Student: The target is an HTH hxlR-type domain-containing protein: MSSKCCIKDEDLCMAYSSRLFELIAKKYTYAILIILDKYGRLRFNELQRKMSGITQKALSTRLKELEELKLVKREVEQEPLRVYYSLTTEGRAVKNAIQILISVINLIDNEHKDTFLC

The starting minibinder is: SDAEVRRRLATLLRQLYGTQEELKAPMKSKNREVRETATRLFNAIGRYIAKLEGAAGGPPAAIIAAAFDRELVEAVARLQVELIMALMRAQ

Backbone model:
Amino acid sequence: MSSKCCIKDEDLCMAYSSRLFELIAKKYTYAILIILDKYGRLRFNELQRKMSGITQKALSTRLKELEELKLVKREVEQEPLRVYYSLTTEGRAVKNAIQILISVINLIDNEHKDTFLC
Amino acid sequence: SDAEVRRRLATLLRQLYGTQEELKAPMKSKNREVRETATRLFNAIGRYIAKLEGAAGGPPAAIIAAAFDRELVEAVARLQVELIMALMRAQ
């Protein structure tokens, strides 16, 4: 459900509002995309173990949001029951766009070691 | 530092080339909008790579100026958004 926009000009608000932007700006989103890109498909616990400090609830919530926007796909295997997460084509395109932006900015950020992902 | 800028340029180029490789599949999509947008993005990234590689032998300031070339950065950014939108619509 959309929040009321914090910009008073409604036309401007509508031009720049985005569920995708809100999701990619949230904590853990980019880290999840990067990890899935590197490791391919992962089970929930495997993904959680590659992330420092994320709770099970936070990871579950973020994965549901990513699945809803079709950036991550959830696949269920039987016998034994296993649930896997992986990037979709859309998710990889979003990851690439963010990755390129960060790499350009890092050319002028000589001290990015002081700021860490997540 | 000079060495750090060059290391980060290498990282940027690696990511640009990697993105071009990943674009080869959507460039063959049955969906015309996806196929055409992926092709335009591939070519825009190619022009950006050429600009960056042309600056690579120069001073760090030239590398940074090339990386922030307004027309090339805007073209790549616009086409990345267009491809994401085309992929979402094709679902």

Tutor: Every structure and change in binding described here is predicted, not measured.

Student: Would ordering aspartate in place of the binder's Glu22 give me a better binder?

Tutor: Yes, a better one is predicted, and it becomes the baseline. At this first-helix position, both acids hydrogen-bond to target Asn96, touch Arg92 and lie near the like-charged Asp37. The contacts don't explain the gain, though a shorter side chain may cost less to hold still.

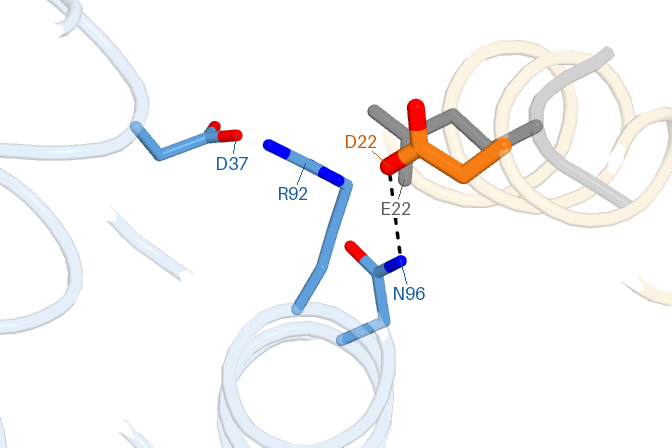
Aspartate (orange) in place of binder Glu22 (gray), with target Asp37, Arg92 and Asn96 (blue). Throughout, dashed lines are the polar contacts of just the one model drawn; the text goes by what most predictions agree on, which may be fewer bonds.

Student: Would tyrosine in place of Asp22, with aspartate in place of Gln91, raise or lower predicted binding?

Tutor: Lower it, most likely. Tyrosine lies against target Thr89, Arg92 and Ala93, trading the Asn96 hydrogen bond for one to Thr89's backbone. At the binder's tail, Asp91 loses glutamine's bond to target Glu90 and only grazes that residue and Lys70. Either mutation could be responsible.

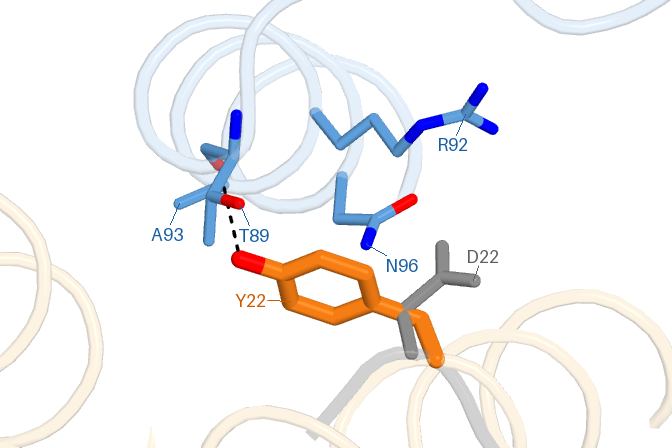
Tyrosine in place of binder Asp22, with target Thr89, Arg92, Ala93 and Asn96.

Student: Does glycine in place of Ser1 weaken the binder's modelled hold?

Tutor: No, the predicted hold is about the same, so the baseline keeps serine. Neither residue at this tip makes lasting contact with the target.

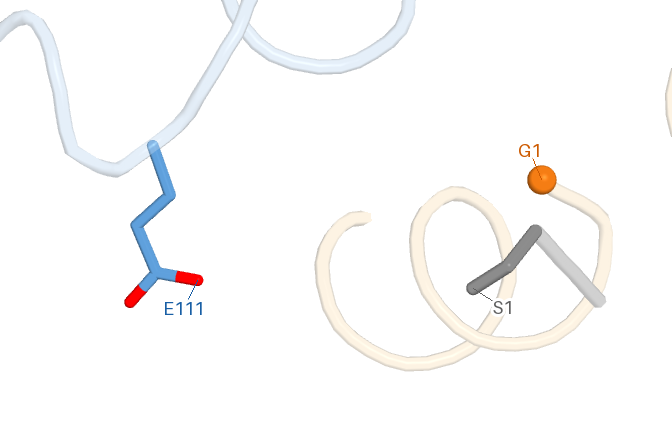
Glycine in place of binder Ser1, with target Glu111.

Student: Is glutamate in place of Arg7, with alanine in place of Ile84, expected to favor or disfavor binding?

Tutor: It strongly disfavors predicted binding, and the binder can no longer be placed reliably. Its Arg7 has no stable target contact, whereas Ile84, on the fourth helix, rests against target Ala93 and Val94. Losing that hydrophobic bulk is a plausible cause, but this step doesn't separate the mutations.

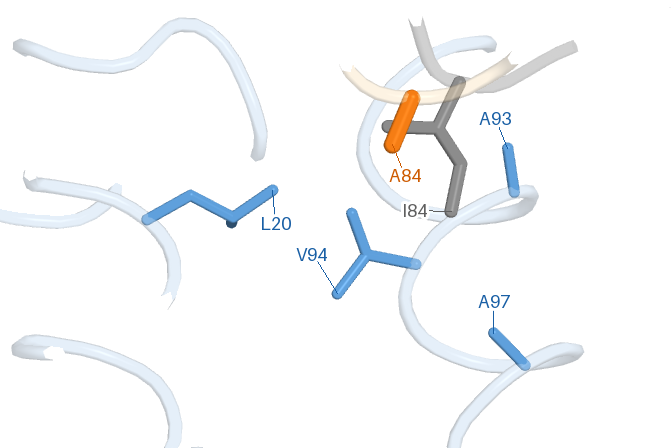
Alanine in place of binder Ile84, with target Leu20, Ala93, Val94 and Ala97.

Student: Would phenylalanine in place of Arg8 be preferred over the baseline?

Tutor: No, the baseline is predicted to bind better. From the first helix, arginine hydrogen-bonds to the backbone of target Asn106 and Asp109 and leans on Asn106 and Leu107. The ring keeps that packing and adds Asn110, but cannot make the bonds, which probably explains the loss.

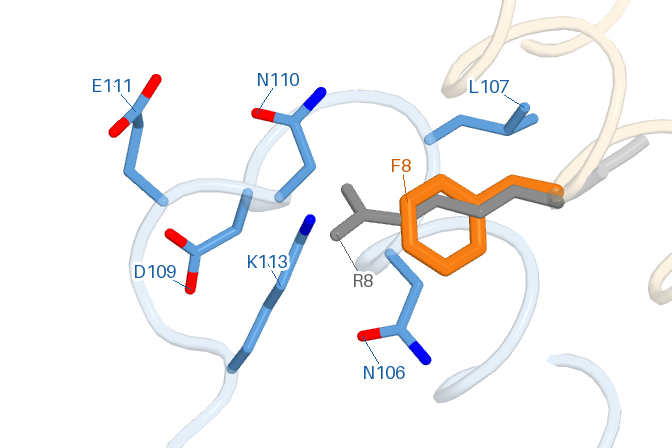
Phenylalanine in place of binder Arg8, with target Asn106, Leu107, Asp109 and Asn110.

Student: Would tyrosine in place of both Ser1 and Arg8 give me a better binder?

Tutor: No, a worse one is predicted. Tyr1 finds no steady partner, and Tyr8 touches the same target residues as phenylalanine. Its hydroxyl doesn't restore the backbone bonds, again suggesting that they matter.

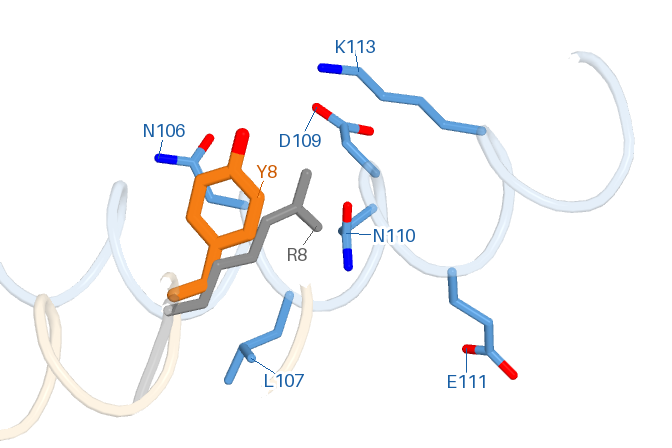
Tyrosine in place of binder Arg8, with target Asn106, Leu107, Asp109 and Asn110.

Student: Would tryptophan in place of Gln91 raise or lower computed binding?

Tutor: Lower it, most likely. Tryptophan still touches target Lys70 but gives up the hydrogen bond to Glu90. A polar partner for that acid seems more useful than bulk.

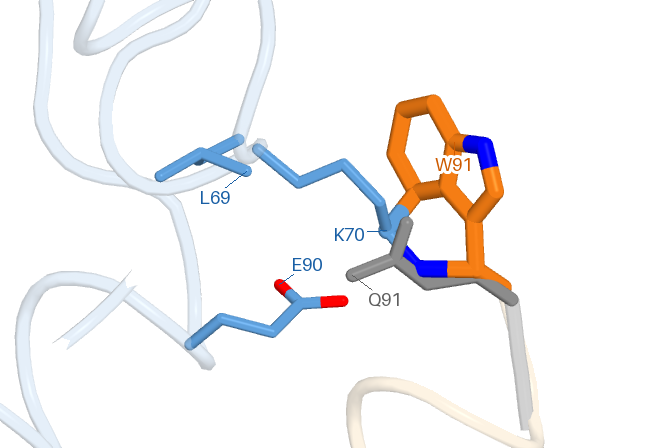
Tryptophan in place of binder Gln91, with target Leu69, Lys70 and Glu90.

Student: Is glutamate in place of Leu12 expected to reduce the hold?

Tutor: Yes, the predicted hold falls sharply, leaving no trustworthy bound arrangement. This first-helix leucine sits against target Ser103 and Val104, where burying a charge is probably costly.

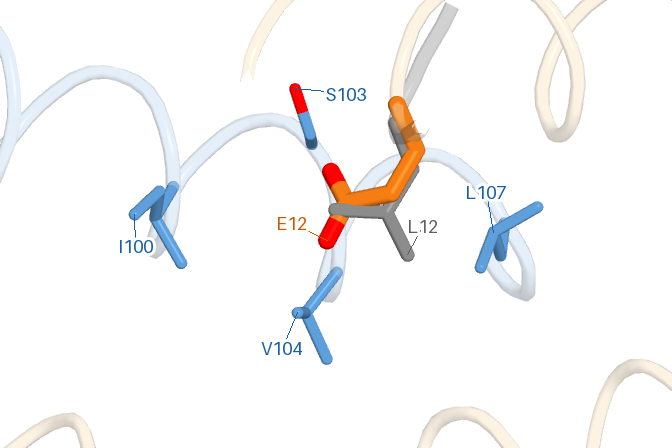
Glutamate in place of binder Leu12, with target Ile100, Ser103, Val104 and Leu107.

Student: Does lysine in place of Leu16 favor or disfavor predicted binding?

Tutor: It heavily disfavors computed binding, and the binder's placement becomes uncertain. One helical turn beyond position 12, leucine meets target Ile100, a nonpolar surface that presumably offers lysine's charge no compensation for leaving water.

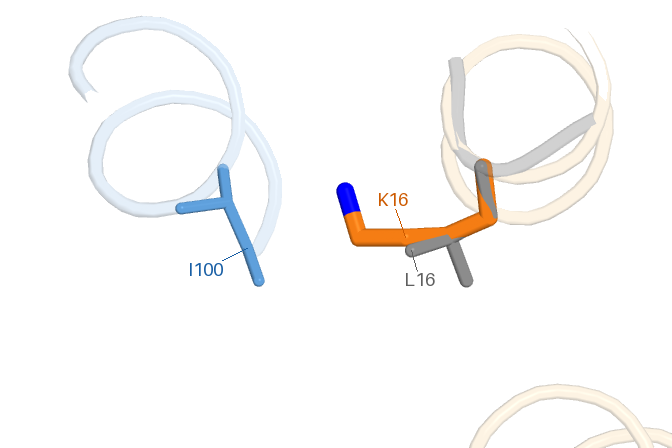
Lysine in place of binder Leu16, with target Ile100.

Student: Would aspartate in place of Leu12 be preferred over the baseline?

Tutor: No, the baseline is expected to bind better. Aspartate hydrogen-bonds to target Ser103 but loses Val104. Binder Thr19 and Gln80 gain bonds to target Asn96, while binder Arg8 slips off target Leu107, and Thr19 off Ile100. The new bonds apparently cannot repay the lost hydrophobic packing.

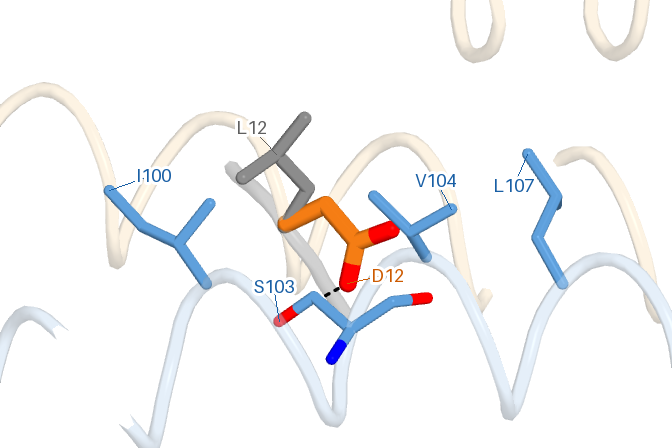
Aspartate in place of binder Leu12, with target Ile100, Ser103, Val104 and Leu107.

Student: Would ordering glycine in place of Phe68 give me a better binder?

Tutor: Yes, a far better one by prediction, and it joins Asp22 in the baseline. The third-helix phenylalanine presses on target Val104 and Ile108, whereas glycine just brushes Ile108. However, binder Leu9 and Ile63 now reach target Leu107, and binder Arg8 touches target Asn110. Removing the ring may let the surrounding surfaces settle together.

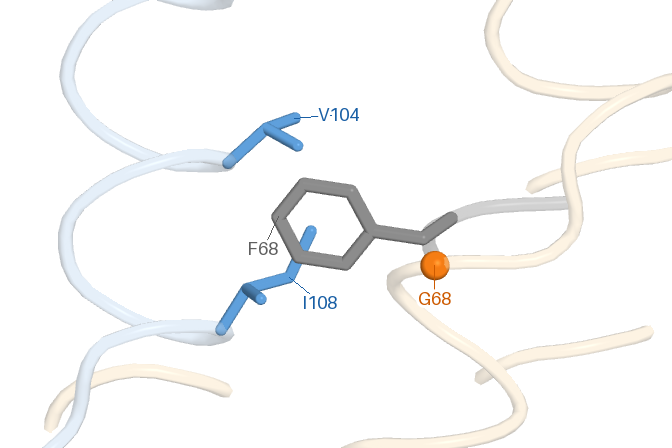
Glycine in place of binder Phe68, with target Val104 and Ile108.

Student: Relative to that baseline, would valine in place of Asp22 raise or lower modelled binding?

Tutor: Lower it, the prediction says. Valine keeps touching target Arg92 and removes the charge near Asp37, and binder Met88 gains contact with target Leu20. But the hydrogen bond to target Asn96 disappears, which seems to matter more.

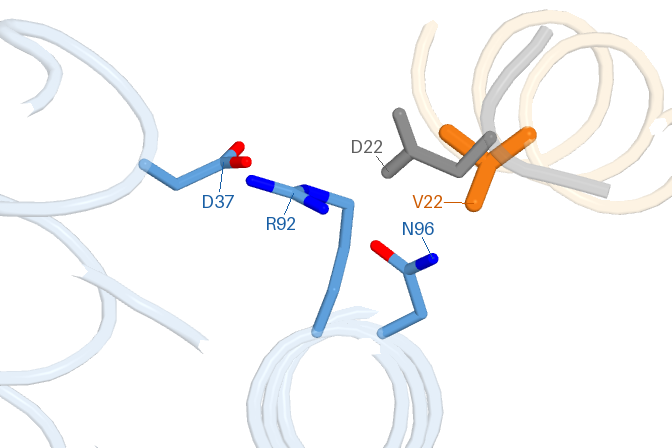
Valine in place of binder Asp22, with target Asp37, Arg92 and Asn96.

Student: Is methionine in place of Arg8, with leucine in place of Tyr48, predicted to loosen the hold?

Tutor: Yes, the modelled hold is reduced. Methionine retains only target Leu107, losing arginine's backbone bonds, here to Asn106, Asn110 and His112. On the second helix, Leu48 lacks tyrosine's contact with target Val104, and binder Leu9 parts from target Leu107. Both mutations may contribute.

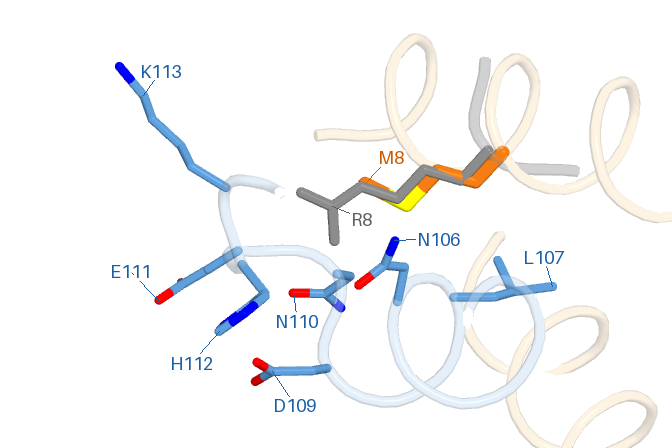
Methionine in place of binder Arg8, with target Asn106, Leu107, Asn110 and His112.

Student: Is asparagine in place of Gln15, with glycine in place of Ala67, expected to favor or disfavor binding?

Tutor: It favors predicted binding, so both enter the baseline. On the first helix, the shorter amide keeps the contact with target Gln99 and the bond to Ser103. On the third, alanine's packing against target Leu107 gives way to glancing contacts with Val104, Leu107 and Ile108. Binder Ile64 gains target Ile108, while Arg8 stops leaning on target Asn110. The fit may be closer, but neither mutation can take the credit alone.

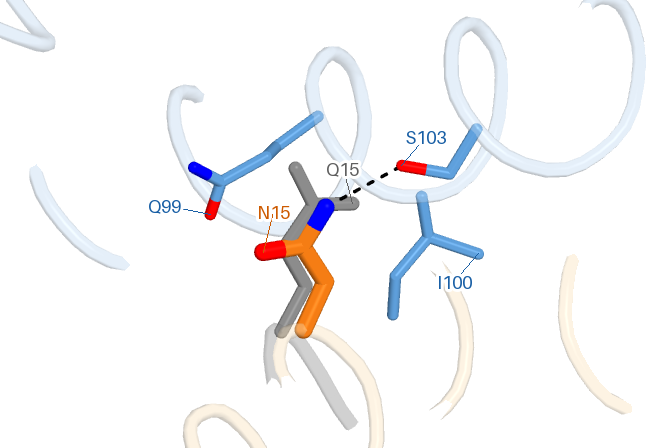
Asparagine in place of binder Gln15, with target Gln99, Ile100 and Ser103.

Student: Would valine in place of Ile64 be preferred?

Tutor: No, neither is predicted to bind appreciably better, so isoleucine stays. Both reach target Ile108 from the third helix, suggesting that the extra carbon adds little.

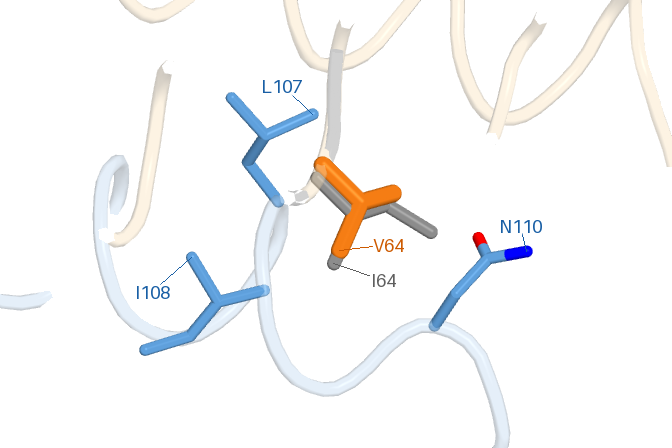
Valine in place of binder Ile64, with target Leu107, Ile108 and Asn110.

Student: Would lysine in place of Asp22 give me a better binder?

Tutor: No, a worse one is expected. Lysine loses the bond to target Asn96 and, while avoiding repulsion from Asp37, brings a positive charge beside Arg92. With both charges nearby, reversal probably just exchanges one repulsion for another.

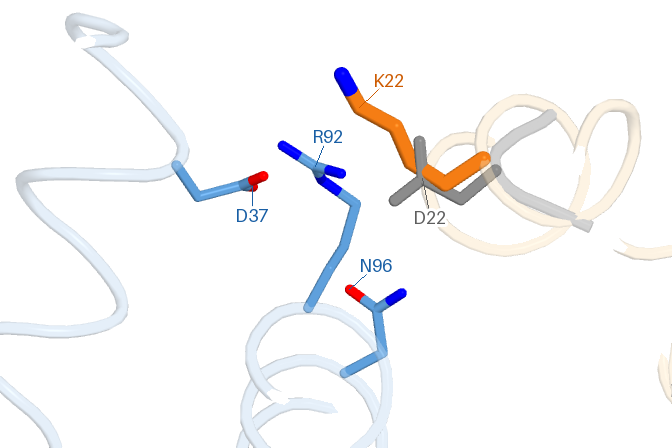
Lysine in place of binder Asp22, with target Asp37, Arg92 and Asn96.

Student: Which design ranks best overall?

Tutor: The one carrying Asn15, Asp22, Gly67 and Gly68, with a confidently modelled interface and far better predicted binding than the start: SDAEVRRRLATLLRNLYGTQEDLKAPMKSKNREVRETATRLFNAIGRYIAKLEGAAGGPPAAIIAAGGDRELVEAVARLQVELIMALMRAQ

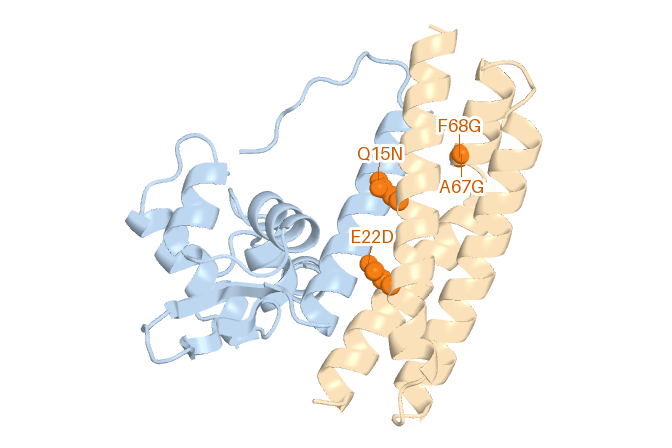
The final complex, with the target pale blue, the binder pale orange and side chains that differ from the start as orange spheres.

Student: What does this target want from a binder?

Tutor: The predictions favor nonpolar side chains along the target's helix: binder Leu16 against Ile100, Leu12 against Val104, and probably Ile84 against Ala93 and Val94. Near target Leu107 and Ile108 they favor room, with glycine at binder position 68 and perhaps 67, while isoleucine or valine serves at 64.

Around that center they favor hydrogen bonds: binder Arg8 to the target backbone around Asn106, an amide at 15 to Ser103, a short acid at 22 to Asn96, and Gln91 to Glu90. They disfavor acids at binder position 12, lysine at 16, phenylalanine at 68, and replacements that sacrifice the bonds at 8, 22 or 91.